A lysine near the end of the last helix marks this site on a DUF86 domain-containing protein from Bacillota, offering both a charged tip and a long nonpolar stem. The binder is a nanobody (VHH) that covers this helix, the tail beyond it and a neighbouring loop. All structures and binding outcomes here come from computation, and none has been measured.

Target sequence: MVDIEVIRHRLALLSEYIADLEAEKEIGLKDFLADKRLRRYVERTLHLAVESCIDIASHIISDEGLREPRDNKDIFAVLGEAGYLPEELAKKLMKMAQFRNIIVHDYARLDAEIIWGILKRDHGDLKHFMLTIKKLLGIS

Starting nanobody: DVQLQESGGGLVQAGGSLRLSCAASGSIDSLFAMGWWRQAPGKEREFVARILSTGKTRLADSVKGRFTISIDSAENTLALQMNRLKPEDTAVYYCFALSYDDYWGQGTQVTVSS

Structure prediction before any mutation:
Amino acid sequence: MVDIEVIRHRLALLSEYIADLEAEKEIGLKDFLADKRLRRYVERTLHLAVESCIDIASHIISDEGLREPRDNKDIFAVLGEAGYLPEELAKKLMKMAQFRNIIVHDYARLDAEIIWGILKRDHGDLKHFMLTIKKLLGIS
Amino acid sequence: DVQLQESGGGLVQAGGSLRLSCAASGSIDSLFAMGWWRQAPGKEREFVARILSTGKTRLADSVKGRFTISIDSAENTLALQMNRLKPEDTAVYYCFALSYDDYWGQGTQVTVSS
């Protein structure tokens, strides 16, 4: 049985991280490249948002007794198989989990243009995950 | 693109029953979940029930034992059987369906009188 209060708390954190990213998404690439503090902030916030999605997915998998994921990206495939995510969204989130692993391991070598691209175009998949989970678990 | 059409709402005495229906049409092959939320006047929208394409269901605690959610796969029609209705069940009931996009019906009024 999914513990709704644990999930609700984690969704609230994810919502905050998503809002933080959205507040910064209008920055142009030139300004982004020139602002090291902002780049570190966005990178860290993105990392926390992806971690929150992984954590929420892991909690659902455990509480529902779903298939054991092989790695962090497989977590989203497990949710897709169980009908908690559409296949297309699960694939996009698997890519985000793979990208998060690169951020964690190669953080000193990150291409700032890639981080900016994710900020501009791809964090919406994290919001989509949040809204989908809320609807399926009945969380406002 | 998916269109949802609710039906079956109306006025009923407390203790009575209603059956809501939601017909789904359009690009329905990608749907993985359907369900119901409701909104009473002056209140936030509240989860009622949903069914996954795997057949697994979830109902809100406030309706467990009284409501049953089902889907007729041949007709792509979602149903909510509501038994032992209470005045607290009075609300607009919205059908929803999930694929990559979210789809919502226009809502159907359910009024439960004392």
């Amino acid at each position: 049985m999914v513990d709704i209060e644990v999930i609700r708390h984690r969704l609230a954190l994810l919502s905050e991280y998503i809002a933080d990213l959205e507040a910064e998404k209008e920055i142009g690439l030139k300004d982004f490249l020139a602002d090291k503090r902002l780049r570190r902030y966005v990178e860290r916030t993105l990392h926390l948002a992806v971690e929150s999605c992984i954590d929420i997915a892991s909690h659902i998998i455990s509480d529902e007794g779903l298939r054991e994921p092989r790695d962090n990206k497989d977590i989203f495939a497990v949710l897709g198989e169980a009908g908690y995510l559409p296949e297309e969204l699960a694939k996009k989130l698997m890519k985000m989990a793979q990208f998060r692993n690169i951020i964690v391991h190669d953080y000193a070598r990150l291409d700032a243009e890639i981080i900016w691209g994710i900020l501009k175009r791809d964090h919406g998949d994290l919001k989509h995950f949040m809204l989908t989970i809320k609807k399926l678990l009945g969380i406002s | 693109d998916v269109q949802l059409q609710e039906s079956g709402g109306g006025l009923v005495q407390a203790g009575g029953s209603l059956r809501l229906s939601c017909a789904a049409s359009g690009s329905i092959d990608s749907l993985f979940a359907m369900g119901w939320w409701r909104q009473a006047p002056g209140k936030e929208r509240e989860f009622v029930a949903r069914i996954l394409s795997t057949g697994k269901t979830r109902l809100a605690d406030s309706v467990k034992g009284r409501f049953t959610i089902s889907i007729d796969s041949a007709e792509n029609t979602l149903a909510l059987q509501m038994n032992r209705l209470k005045p607290e069940d009075t609300a607009v009931y919205y059908c929803f369906a999930l694929s990559y996009d979210d789809y919502w019906g226009q809502g159907t009024q359910v009024t439960v009188s004392s």

Numbering runs sequentially along each chain, without an antibody scheme. Substitutions are always in the binder, and each variant is built on and compared with the working design, meaning the best one so far.

## Variant 1: T54->I + L98->F

T54 in CDR2 grazes target E81 and A82, while L98 in CDR3 rests against target K135 and L136. This variant's predicted binding underperforms the starting design. No reliable bound arrangement emerges, so contacts cannot explain the loss.

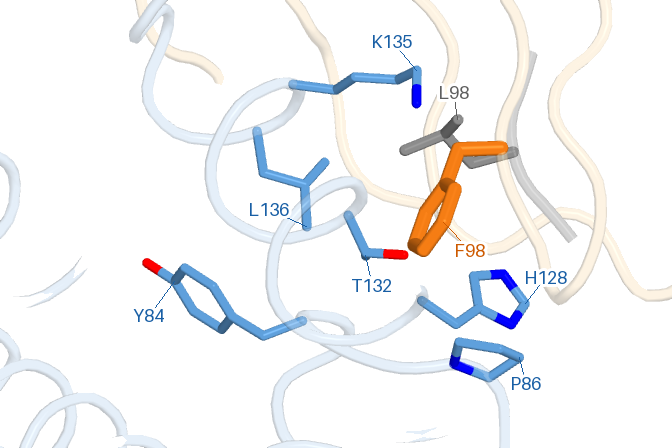
L98->F overlaid on the earlier pose near target T132, K135 and L136, with the old side chain gray, the new one orange and target residues blue. These views use one predicted model apiece and draw its polar contacts as dashes; the discussion ignores those that don't recur across predictions.

## Variant 2: D29->S + A33->L

Consider this CDR1 pair: D29 has no lasting target contact, and A33 only brushes target L136. Predicted affinity is greatly raised, and this becomes the working design. S29 stays unengaged, but L33 reaches target K135, as does binder F96. Better packing around the lysine's stem plausibly outweighs binder Y100 losing target L89 and K92, though neither substitution is tested alone.

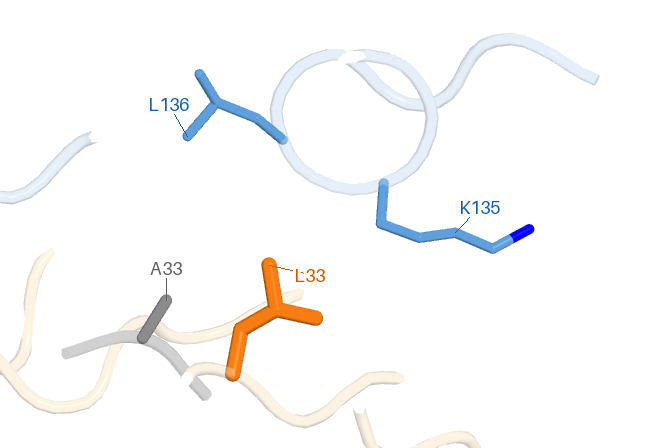
A33->L beside target K135 and L136.

## Variant 3: S99->D + D102->F

In CDR3, the backbone of S99 hydrogen-bonds to target H128, and D102 lies against target L131. The computed binding call is a large loss. F102 spreads over target H128, L131, T132 and K135, but D99 lacks the hydrogen bond and binder F32 leaves target T132. The new aspartate may unsettle the loop enough to outweigh the added packing.

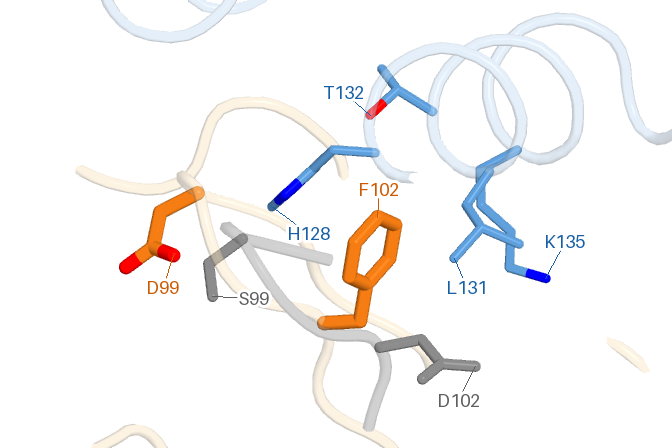
S99->D + D102->F with target H128, L131, T132 and K135.

## Variant 4: L52->S + Y100->D

L52 in CDR2 contacts target Y84 and L136, and Y100 in CDR3 leans on target H128. With both substitutions in place, modelled binding falls. S52 keeps only Y84, and D100 hardly reaches H128. Smaller polar side chains probably bury less of these surfaces.

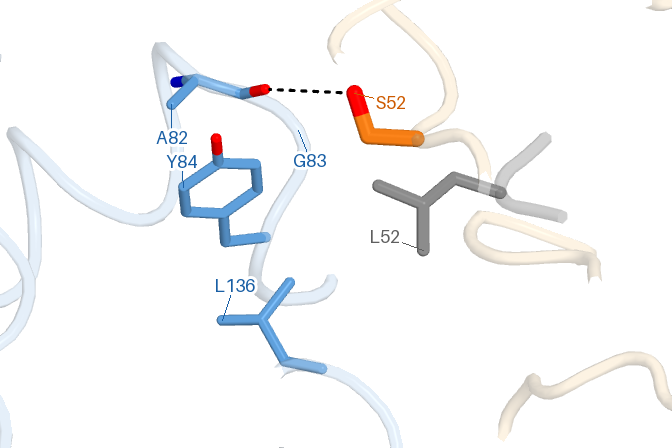
L52->S near target A82, G83, Y84 and L136.

## Variant 5: F32->K + L98->I

F32 in CDR1 covers the target's G83 to P86 loop and T132, while L98 meets target L131, T132 and K135. The pair is predicted to impair binding severely. The complex has no dependable geometry to inspect, but placing a charge where the ring sat is a plausible cost.

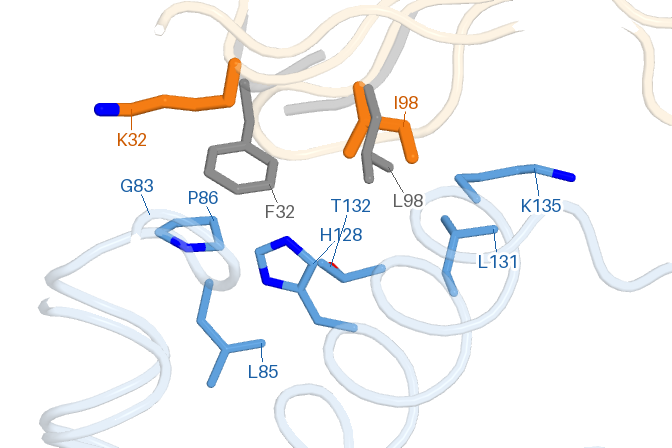
F32->K + L98->I overlaid on the earlier pose, near target L85, P86, T132 and K135.

## Variant 6: R50->L + Y100->L

R50 in CDR2 lies against target L136 and hydrogen-bonds to its backbone; Y100 contacts target H128. In predicted binding, this variant underperforms the working design by a wide margin. Its placement is uncertain. A leucine side chain cannot supply arginine's hydrogen bond, which may account for part of the loss.

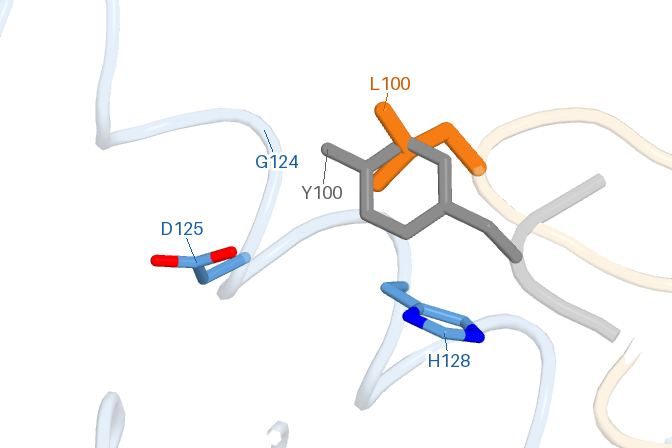
Y100->L near target G124, D125 and H128.

## Variant 7: L33->Y + D102->Y

Consider tyrosines in place of L33, which touches target K135, and D102, which touches target L131. Expected affinity is sharply lowered. No trustworthy complex results, so crowding by two bulky rings along the helix is only a guess.

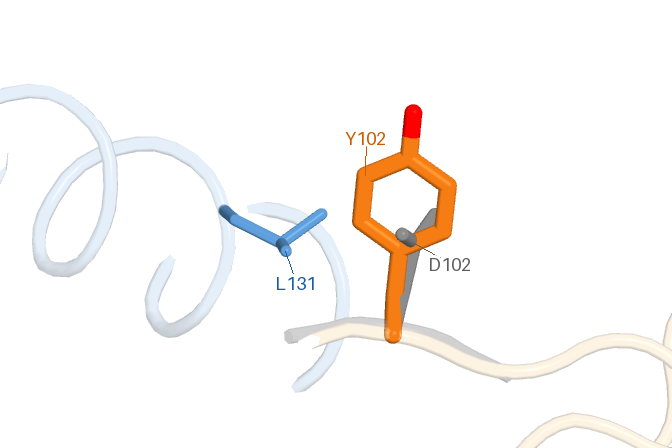
D102->Y overlaid on the earlier pose beside target L131.

## Variant 8: K56->I + Y100->L

K56 in CDR2 skims target A82 and Y84, and Y100 sits on target H128. The modelled binding call is a loss. I56 and L100 keep much the same partners, so the contacts leave this result unexplained.

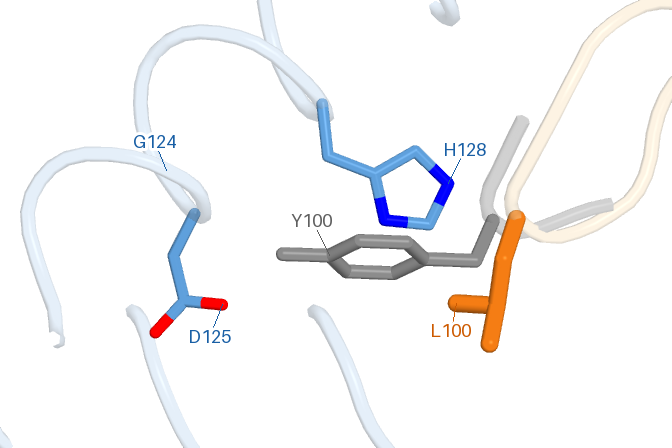
Y100->L alongside target G124, D125 and H128.

## Variant 9: L98->T + Y100->V

L98 spans target L131, T132 and K135, close to where Y100 meets target H128. With these substitutions in place, predicted binding falls. T98 retains only K135, V100 scarcely meets H128, and binder S99 loses its backbone hydrogen bond. Binder D102 gains a salt bridge to K135, apparently too little to offset thinner coverage of the helix.

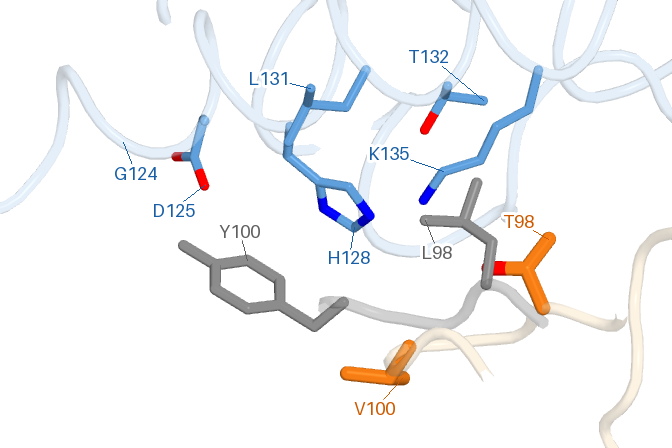
L98->T + Y100->V with target H128, L131, T132 and K135.

## Variant 10: S53->K + S99->R

S53 in CDR2 makes no persistent target contact, while S99 bonds to target H128 through its backbone. The pair is expected to improve binding and joins the working design. K53 remains unengaged, R99 preserves the backbone bond, and binder D102 forms a salt bridge with target K135. The benefit may be indirect, through loop shape or overall charge.

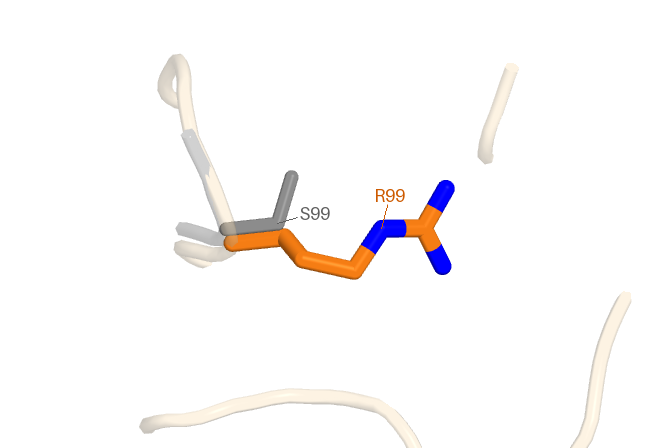
S99->R, with no target residue near enough to draw.

## Variant 11: L98->F + D102->T

L98 contacts target L131, T132 and K135; D102 touches L131 and pairs with the charge of K135. The variant's computed binding underperforms the working design. F98 keeps the leucine's partners, while T102 touches only K135. Giving up the salt bridge without new packing in return is a likely cost.

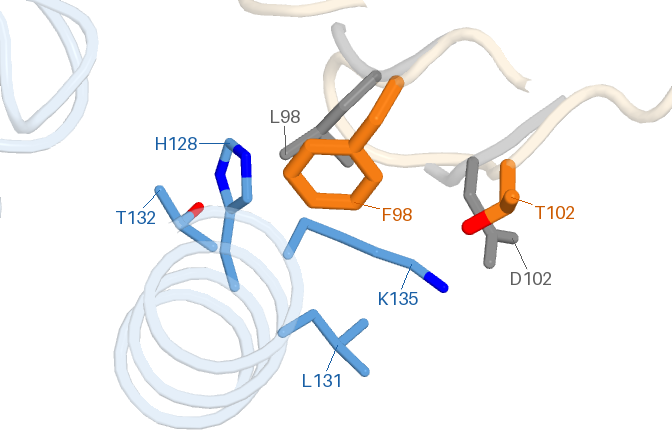
L98->F + D102->T against target H128, L131, T132 and K135.

## Variant 12: L98->I + D102->F

Consider a different pair at the same positions, again starting from L98 on target L131, T132 and K135, and D102 on L131 and salt-bridged to K135. Predicted affinity is raised, and both substitutions carry forward. I98 keeps K135 while F102 covers target H128, L131 and T132. Binder Y100 regains target E88 and L89, and binder K56 hydrogen-bonds to target Y84. Together these gains seem to repay the lost salt bridge and other contacts, including that of binder L33 with K135.

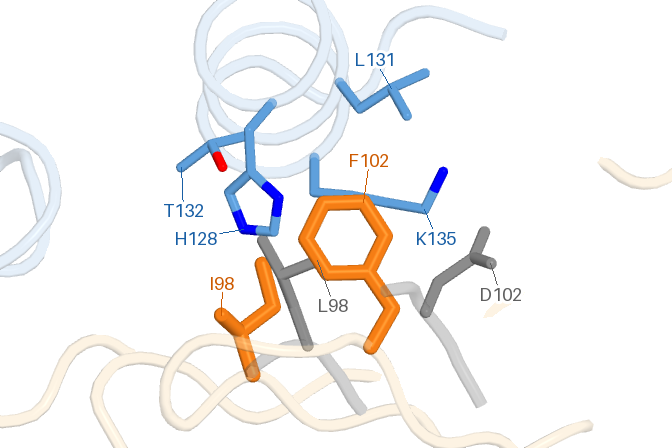
L98->I + D102->F against target H128, L131, T132 and K135.

## Variant 13: R50->E + D101->L

R50 hydrogen-bonds to the backbone of target L136, and D101 in CDR3 just reaches target H128. These substitutions are predicted to impair binding greatly, and no convincing bound position is found. Glutamate cannot donate that bond, and its charge probably suits the carbonyls at a helix's C-terminal end poorly.

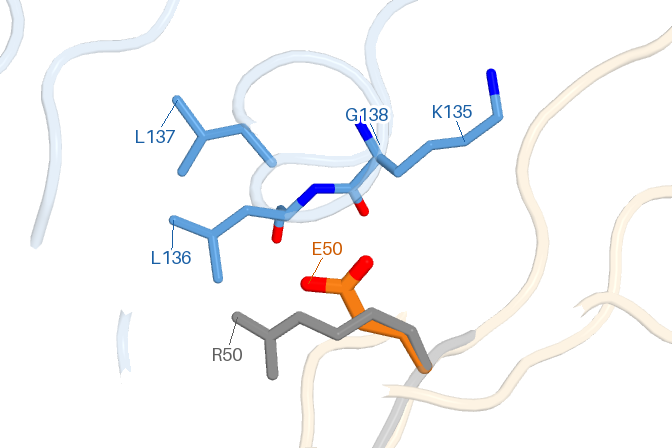
R50->E overlaid on the earlier pose near target K135 through G138.

## Variant 14: R50->S + Y100->H

R50 holds target L136, while Y100 now lies against target E88, L89 and H128, with hydrogen bonds to K92 and H128. This variant's modelled binding falls far short of the working design. S50 and H100 make only glancing contact with L136 and H128, respectively. Both are probably too short to maintain the original interactions.

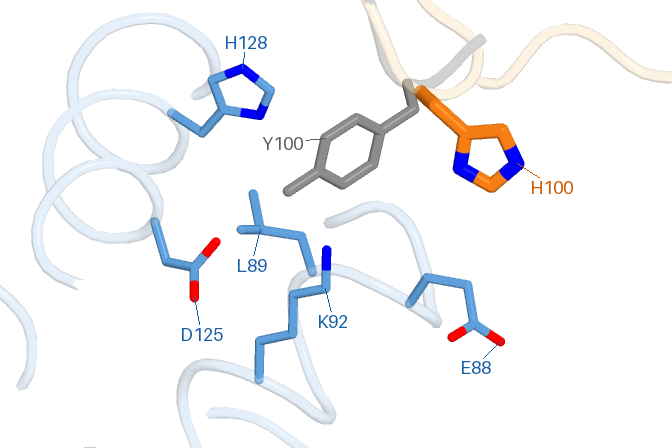
Y100->H among target E88, L89, K92 and H128.

## Variant 15: R50->I + R58->I

Consider replacing these CDR2 arginines. R50 bonds to the backbone of target L136, and R58 to that of target L137 while also touching target I4. Computed affinity is much lowered. The new contacts cannot be assigned reliably, but isoleucine side chains would leave those backbone groups without donors, a likely penalty.

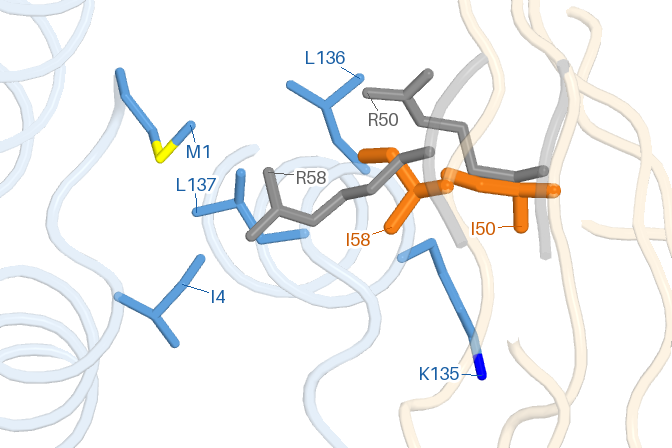
R50->I + R58->I near target I4, L136 and L137.

## Variant 16: F32->L + F102->M

F32 rests on target Y84, L85 and P86, and F102 on target H128, L131 and T132. The predicted binding call is a large loss. L32 trades Y84 for target G83, and M102 trades H128 for target K135. Both remain hydrophobic, suggesting that ring shape matters at one or both positions.

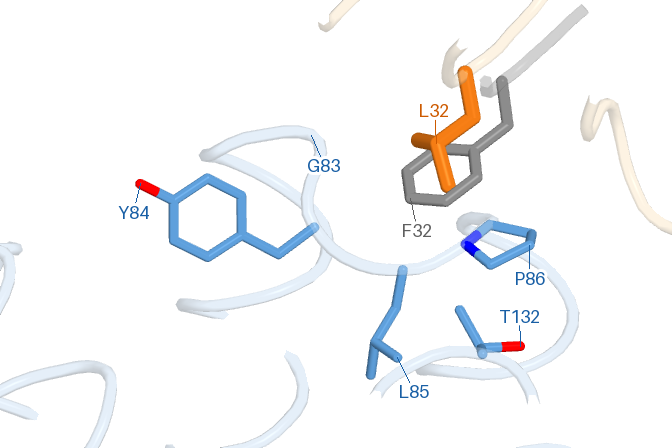
F32->L beside target G83 through P86 and T132.

## The final design and what the target favors

The best design overall is variant 12, which carries D29->S + A33->L + S53->K + L98->I + S99->R + D102->F. It is predicted to bind far better than the start, with a confidently modelled interface.

Final nanobody: DVQLQESGGGLVQAGGSLRLSCAASGSISSLFLMGWWRQAPGKEREFVARILKTGKTRLADSVKGRFTISIDSAENTLALQMNRLKPEDTAVYYCFAIRYDFYWGQGTQVTVSS

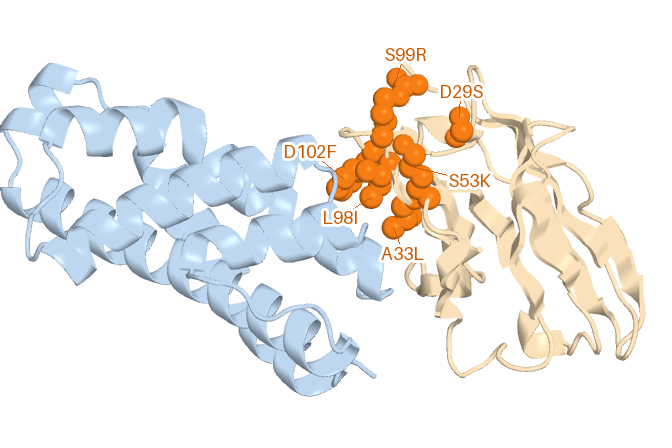
The final complex, with the target pale blue, the binder pale orange and side chains that differ from the start as orange spheres.

The predictions favor broad nonpolar coverage of the target's last helix. Binder W37, F96, I98 and W104 surround target K135 without needing a salt bridge, and binder F102 covers the adjoining surface. Leucine at binder position 33 accompanies the largest gain. Because substitutions come in pairs, individual preferences are inferences, and context matters: I98 and F102 each also appear in a losing variant.

Elsewhere, the predictions favor aromatic binder residues, with F32 on the target's Y84 to P86 loop and Y100 between target K92 and H128. They also favor a hydrophobic L52, and arginines at 50 and 58 to bond with the backbone of target L136 and L137. The changes to avoid are removing those donors, replacing the rings with smaller or charged side chains, and introducing acidic residues at binder positions 50 or 99.